Biochemist: A phenylalanine sits in a loop between two leucines on our target, a ligand-binding SRPBCC domain-containing protein.

The target sequence is: MNIIRLETFIDAPVDRVFDLSRSVELHKLSTRGTHEEAIDGKTSGLVELDDFITWRAKHLGVYQRLTVKIIAMDRPRSFVDTMLKGAFAHMKHTHLFEASATGTLMTDVFEYKSPLGALGRMADNLFLKAYMTKFLINRNQEIKAVAESDRWRDLLA

The starting minibinder, 91 residues long, is: QIPPLDPEVVAELLQLLVRYDQSDDPAEKAELLKQMLYLLADNWPQAKAEVAPDLSERDIRNLDEAVEFVRKMRESGEPFDSDKYIKILNQ

Here is the predicted structure of the unmutated complex.
Amino acid sequence: MNIIRLETFIDAPVDRVFDLSRSVELHKLSTRGTHEEAIDGKTSGLVELDDFITWRAKHLGVYQRLTVKIIAMDRPRSFVDTMLKGAFAHMKHTHLFEASATGTLMTDVFEYKSPLGALGRMADNLFLKAYMTKFLINRNQEIKAVAESDRWRDLLA
Amino acid sequence: QIPPLDPEVVAELLQLLVRYDQSDDPAEKAELLKQMLYLLADNWPQAKAEVAPDLSERDIRNLDEAVEFVRKMRESGEPFDSDKYIKILNQ
């Protein structure tokens, strides 16, 4: 079991941070470097329980298809998605949101398993650990930037 | 000095691993594992140099052993036995 845990403090109300975190449009903005397109499922708006999205994304020069499904949601405290199809099979991403006096603490717990023992752990080391950590950090910085500015009105209006 | 591992090799390995994990066909899984092991054996010095600081000594030994057996299998022409390699990788 491989686990990535990130905490991001965001100077914005918990409801705003939660809804931005499930916005298809914000995800597209946060991943422009990989040219991600939502090609099937919930292709716009805010994802809800049982929604899925198939993303077409370019990673390491190769386009891949990644299908993610929302398997739990308790707004505005948490939601969970899992990868049904793609490079991160057996992936579970838990999103937690805690209101505080000065904003929102957003916690991401990203869990995944790779098959084939030592071979899978090598693949994780070469690619998934560093790449996914950077990907999640960049995503979280975009959520933070939008939530802390006036830009959220364009996405949640 | 060992050159860095080619990013295209990493991408191919990852794609083979994903296909392996998602397949329900034992014959397809065996073929995908064979392809991954060939790719690993062809690139192991570079891959080993990259991962050695972060992988356990046990994992490195298991990969060394798998590479050694794949090279012998290719030289001898013996049939691919996927269960053997799964066992080695999970020691």

How do they meet?

Structural biologist: That phenylalanine, target Phe127, lies against binder Leu14, and most other contacts fall along the target's stretch from Pro115 to Leu126. All structures and binding changes here are computed, not measured.

Biochemist: With aspartate in place of the binder's Leu55 and glutamate in place of Asp59, does it bind more or less avidly?

Structural biologist: Far less avidly, the prediction says. Leu55 rests on target Met122 and Asn125, while Asp59 forms a salt bridge with target Arg121. The mutant cannot be placed reliably, so its contacts are unknown. A charge beside the methionine may be costly, but neither edit is isolated. The starting design stays.

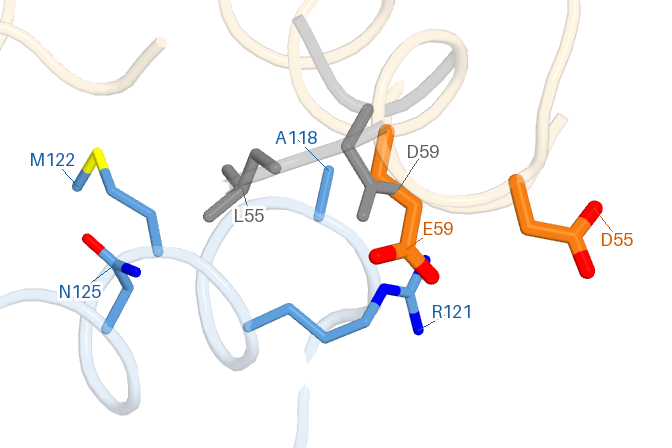
Aspartate 55 and glutamate 59 are overlaid on the earlier pose near target Ala118, Arg121, Met122 and Asn125, with old side chains gray, new ones orange and target residues blue. In every panel, a dashed line is a polar contact in that particular model; only those that persist from model to model count as bonds in the text.

Biochemist: Would glycine in place of Asp21 bind better or worse?

Structural biologist: Far better in the model, making this the best design so far. Asp21 lies against target Pro115, whereas glycine only grazes target Gly86 and Ala87. Binder Leu55 gains target Arg121, though contacts with target Asn125 are lost. Removing a charged side chain may let the first helix settle more comfortably.

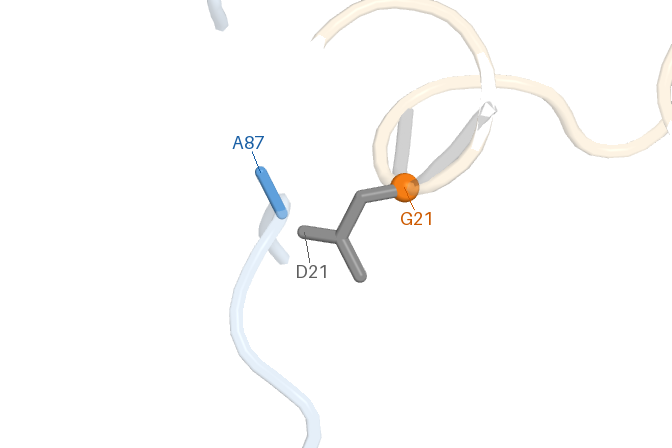
Glycine in place of Asp21 appears near target Ala87, with the old binder overlaid on the new pose.

Biochemist: Keeping Gly21, tell me what asparagine in place of Asp59 does to affinity.

Structural biologist: It lowers predicted affinity sharply. Aspartate touches target Ala118 and pairs with target Arg121, but asparagine holds no lasting contact. The two are similar in size, so the negative charge probably matters. Asp59 stays.

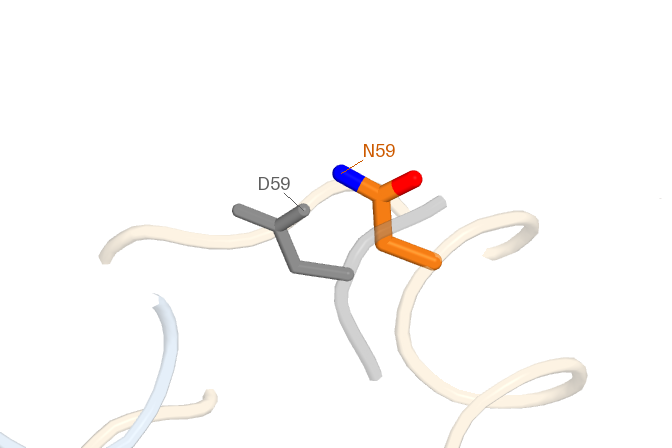
Asparagine in place of Asp59 is shown with the old binder overlaid on the new pose.

Biochemist: With methionine in place of Leu63 and serine in place of Leu89, is binding tightened or loosened?

Structural biologist: Greatly loosened, by the look of the prediction, so neither is kept. The binder shifts, and Met63 trades target Ala118 for Arg121. Ser89 adds a hydrogen bond to the backbone of target Ala118 but gives up target Leu116 and Leu119. Lost hydrophobic packing could explain it, though either edit may contribute.

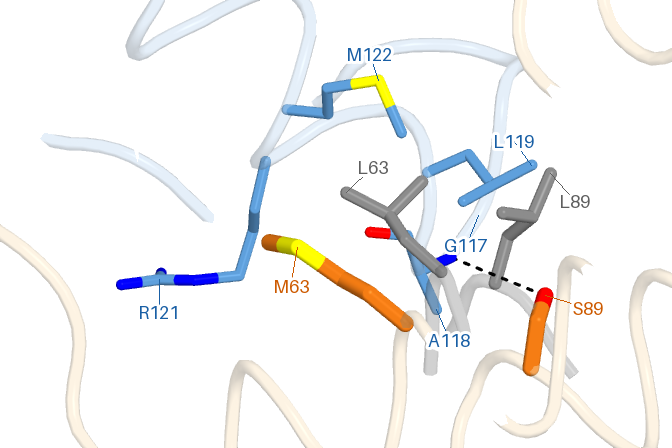
Methionine 63 and serine 89 appear near target Gly117, Ala118, Leu119, Arg121 and Met122.

Biochemist: After threonine in place of Trp44 and isoleucine in place of Leu55, is binding more or less avid?

Structural biologist: Much less avid, as computed, and both are dropped. Trp44 only brushes target Met122, while Leu55 lies against target Arg121 and Met122. No dependable arrangement emerges for the mutant, so contacts cannot settle the cause. The large tryptophan might support the binder's own fold.

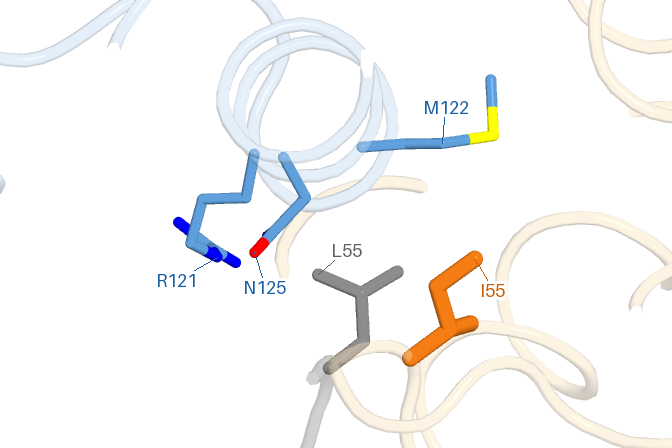
Isoleucine in place of Leu55 is overlaid on the earlier pose near target Arg121, Met122 and Asn125.

Biochemist: Would lysine in place of Leu17 with histidine in place of Gln22 bind better or worse than the best design so far?

Structural biologist: Far worse, by prediction, so neither stays. Leu17 skims a largely nonpolar target patch including Pro115, Leu116 and Ala123. Lysine makes a hydrogen bond to target Ser114 and a salt bridge with target Asp124, while His22 loses glutamine's hydrogen bond to the backbone of target Arg65. That loss, or the cost of partly burying a charge, may outweigh the gains.

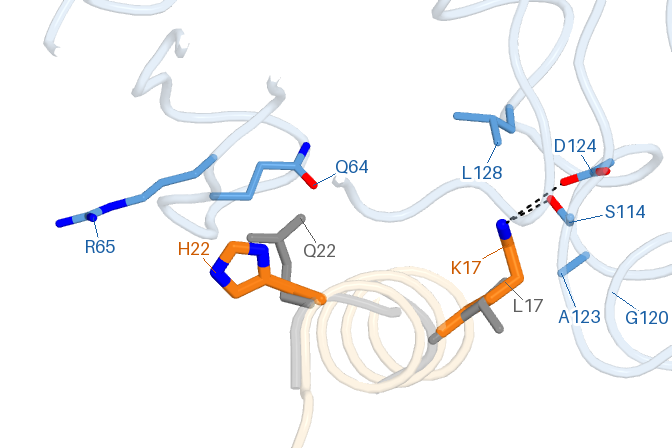
Lysine 17 and histidine 22 appear with target Gln64, Arg65, Ser114, Ala123 and Asp124.

Biochemist: Tell me what phenylalanine in place of Leu17 and leucine in place of Val18 do to affinity.

Structural biologist: They raise modelled affinity, and both carry forward. Phe17 nestles against target Pro115, Leu116, Gly120, Ala123 and Leu128, which leucine scarcely reaches, and adds Ser114. Leu18 keeps target Val62 and Gln64, reaches target Leu60, and hydrogen-bonds to that glutamine through its own backbone. The larger hydrophobic side chains seem to fill spare room, though their shares cannot be separated.

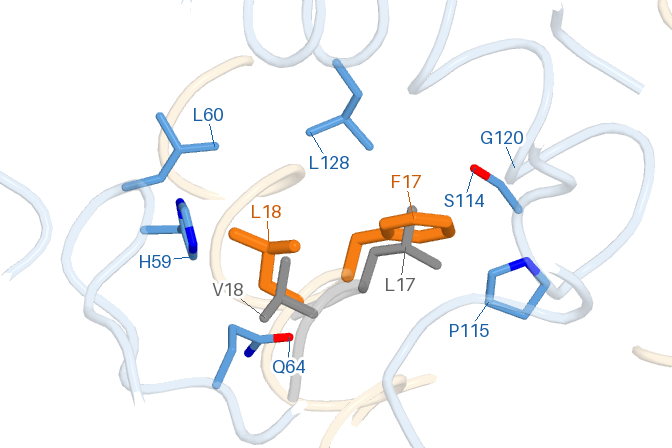
Phenylalanine 17 and leucine 18 appear with target Leu60, Gln64, Ser114, Pro115, Gly120 and Leu128.

Biochemist: With methionine in place of Asp54, is binding tightened or loosened?

Structural biologist: Seemingly neither, in the model. Both side chains lean on target Asn125, suggesting that this contact needs no charge. Asp54 remains.

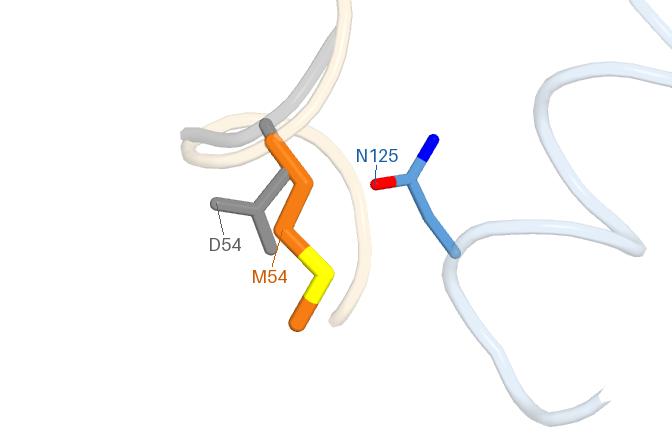
Methionine in place of Asp54 appears beside target Asn125.

Biochemist: After proline in place of Leu55, does the binder hold on more or less avidly?

Structural biologist: Apparently neither; predicted binding looks unchanged. Proline gives up leucine's packing against target Arg121 and Met122 and just grazes Asn125, while binder Glu50 leaves target Leu126. The contacts don't explain this tolerance, though loops often accommodate proline. Leu55 stays.

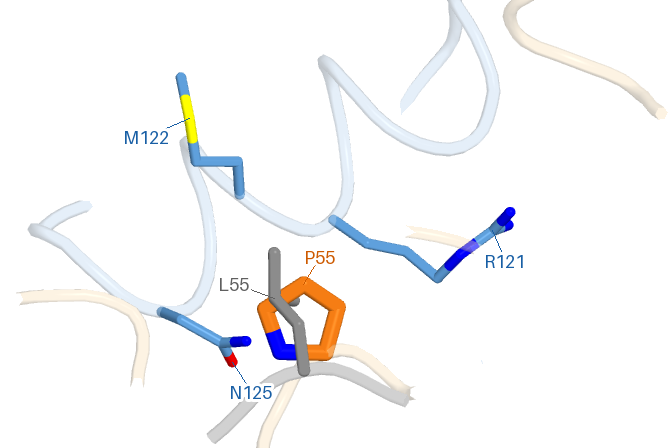
Proline in place of Leu55 appears with target Arg121, Met122 and Asn125.

Biochemist: Would the mutant with phenylalanine in place of Leu63 bind better or worse?

Structural biologist: Much worse, the model says, so leucine stays. Both residues touch target Ala118, Leu119 and Met122, but the binder's first helix rearranges its contacts: Leu14 loses target Ala123 and Leu128, and Phe17 loses target Ser114, despite gains around target Phe127. The ring may be too bulky to fit without disturbing the wider interface.

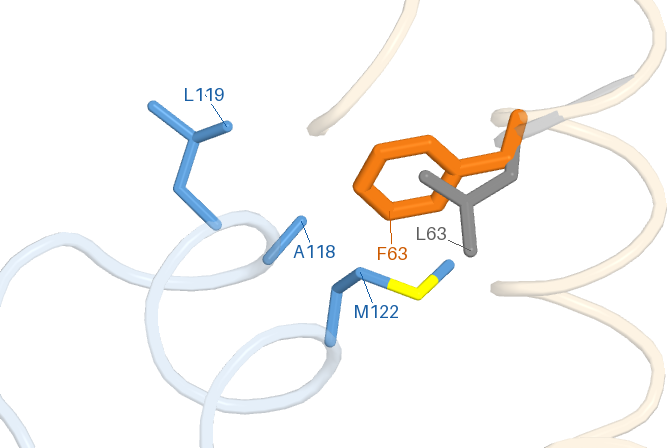
Phenylalanine in place of Leu63 appears with target Ala118, Leu119 and Met122.

Biochemist: What do glutamate in place of Leu18 and isoleucine in place of Leu89 do to affinity?

Structural biologist: They lower the expected affinity and are set aside. Glu18 gains a salt bridge and a hydrogen bond with target Arg65 but abandons target Leu60 and Val62. Ile89 keeps the backbone bond to target Ala118 yet loses target Leu119. Both edits shed hydrophobic contact, which the new polar pairing apparently fails to repay.

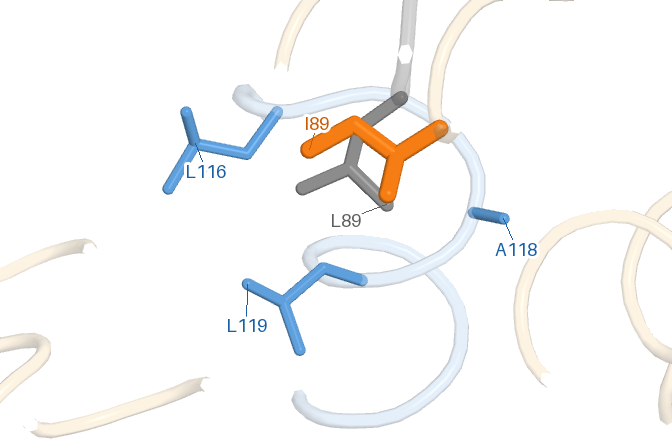
Isoleucine in place of Leu89 appears with target Leu116, Ala118 and Leu119.

Biochemist: Does tryptophan in place of Tyr20 tighten or loosen binding?

Structural biologist: Neither, going by the prediction. Tryptophan keeps tyrosine's contact with target Leu116 and adds Pro115, and binder Asp54 gains a hydrogen bond to target Asn125. Tyrosine may already cover the useful surface, and it stays.

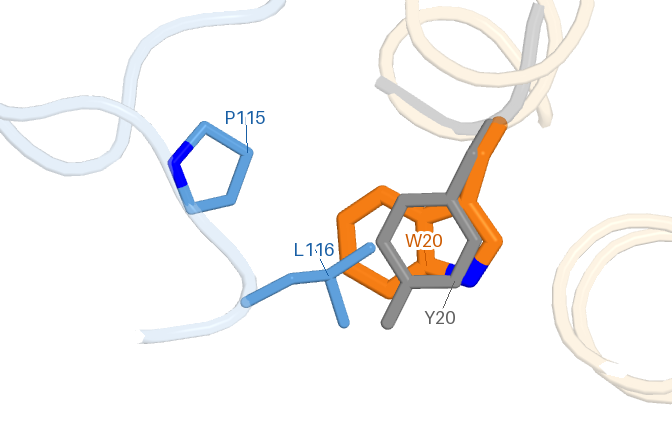
Tryptophan in place of Tyr20 appears beside target Pro115 and Leu116.

Biochemist: After arginine in place of Glu50 and asparagine in place of Asp54, is binding more or less avid?

Structural biologist: About the same, as computed, and neither is adopted. Position 50 still meets target Leu126, and position 54 target Asn125. Both partners are uncharged, which may be why reversing one charge and removing another matters so little.

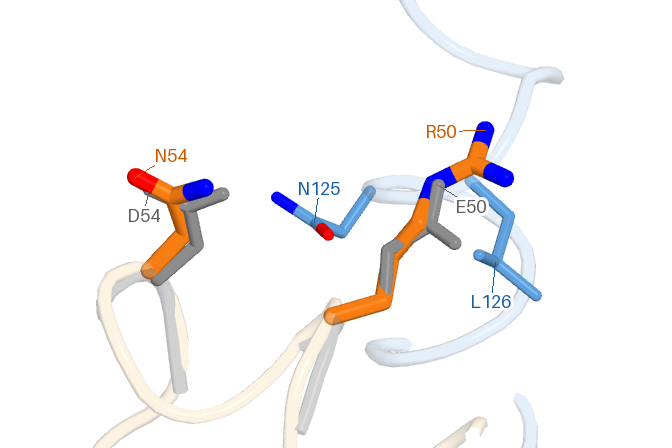
Arginine 50 and asparagine 54 appear with target Asn125 and Leu126.

Biochemist: Would threonine in place of Asp54 with tyrosine in place of Leu89 bind better or worse?

Structural biologist: Worse than the best design so far, by prediction, so both go. Thr54 hydrogen-bonds to target Asn125. Tyr89 retains target Leu116 but loses Leu119 and the backbone bond to Ala118. The tolerance at position 54 makes tyrosine the likelier cause, though this pair cannot establish that.

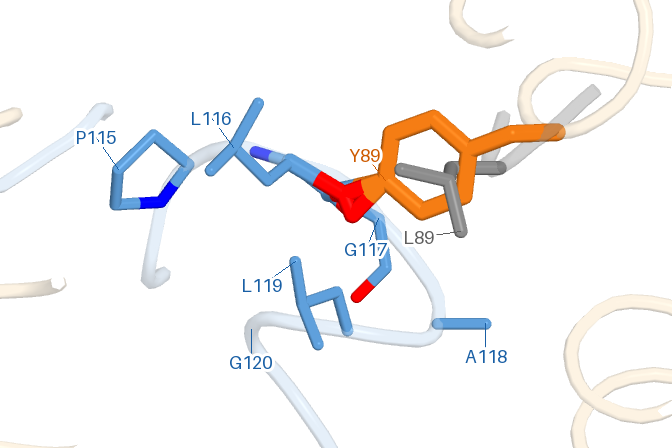
Tyrosine in place of Leu89 appears with the target stretch from Pro115 to Gly120.

Biochemist: Tell me what phenylalanine in place of Gln22 does to affinity.

Structural biologist: It lowers predicted affinity. The ring still touches target Gln64 and Arg65 and reaches Ala87, but cannot make glutamine's hydrogen bond to the Arg65 backbone. Binder Leu18 also loses target Val62 and its bond to target Gln64. This target strand seems to favor the amide, so Gln22 stays.

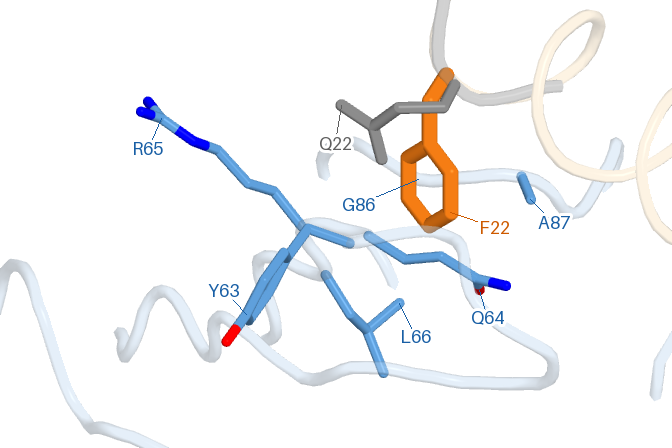
Phenylalanine in place of Gln22 appears with target Tyr63, Gln64, Arg65 and Ala87.

Biochemist: With alanine in place of Leu14, is binding tightened or loosened?

Structural biologist: Tightened, by the look of the model, and the edit is kept. Alanine lets go of target Ala123 and Leu128 but retains Phe127. Binder Val10 and Phe17 now reach that ring too, with Phe17 leaving target Leu128. The smaller side chain may let its neighbours close around it.

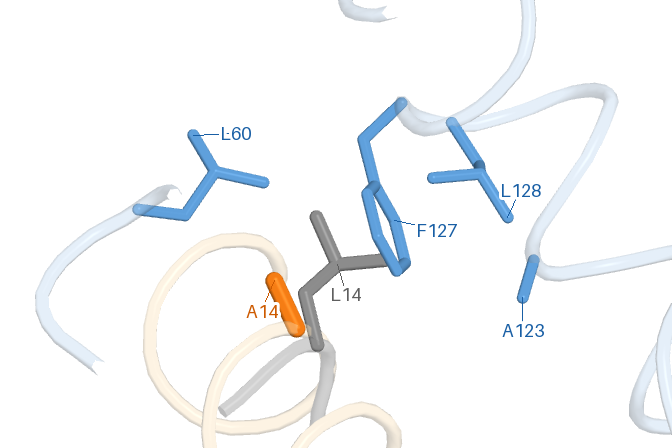
Alanine in place of Leu14 appears with target Leu60, Ala123, Phe127 and Leu128.

Biochemist: Which design comes out best overall?

Structural biologist: The one carrying Ala14, Phe17, Leu18 and Gly21. It is predicted to bind far better than the start, with a confidently modelled interface.

Its sequence is: QIPPLDPEVVAELAQLFLRYGQSDDPAEKAELLKQMLYLLADNWPQAKAEVAPDLSERDIRNLDEAVEFVRKMRESGEPFDSDKYIKILNQ

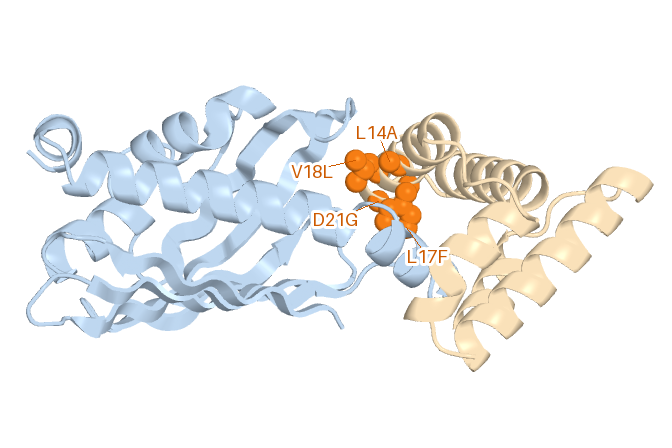
The final complex shows the target in pale blue and the binder in pale orange, with side chains that differ from the start as orange spheres.

Biochemist: So what does this target want from a binder?

Structural biologist: On the binder's first helix, the predictions favor small residues at 14 and 21, and a larger hydrophobic pair between them: Phe17 against target Pro115 and Phe127, and Leu18 against target Leu60 and Val62. They favor Gln22 for bonding to the backbone of target Arg65, and Asp59 for pairing with target Arg121. Leucines at binder positions 63 and 89 suit the target helix around Ala118 and Leu119, although the evidence for 89 comes from paired edits.

Binder positions 20, 50 and 54 tolerate the replacements tried, and 55 accepts proline. The predictions argue against phenylalanine at 22 or 63, against neutralizing 59 and, less certainly, against charges at 17, 18 or 55. An added salt bridge or extra contact does not by itself improve predicted binding.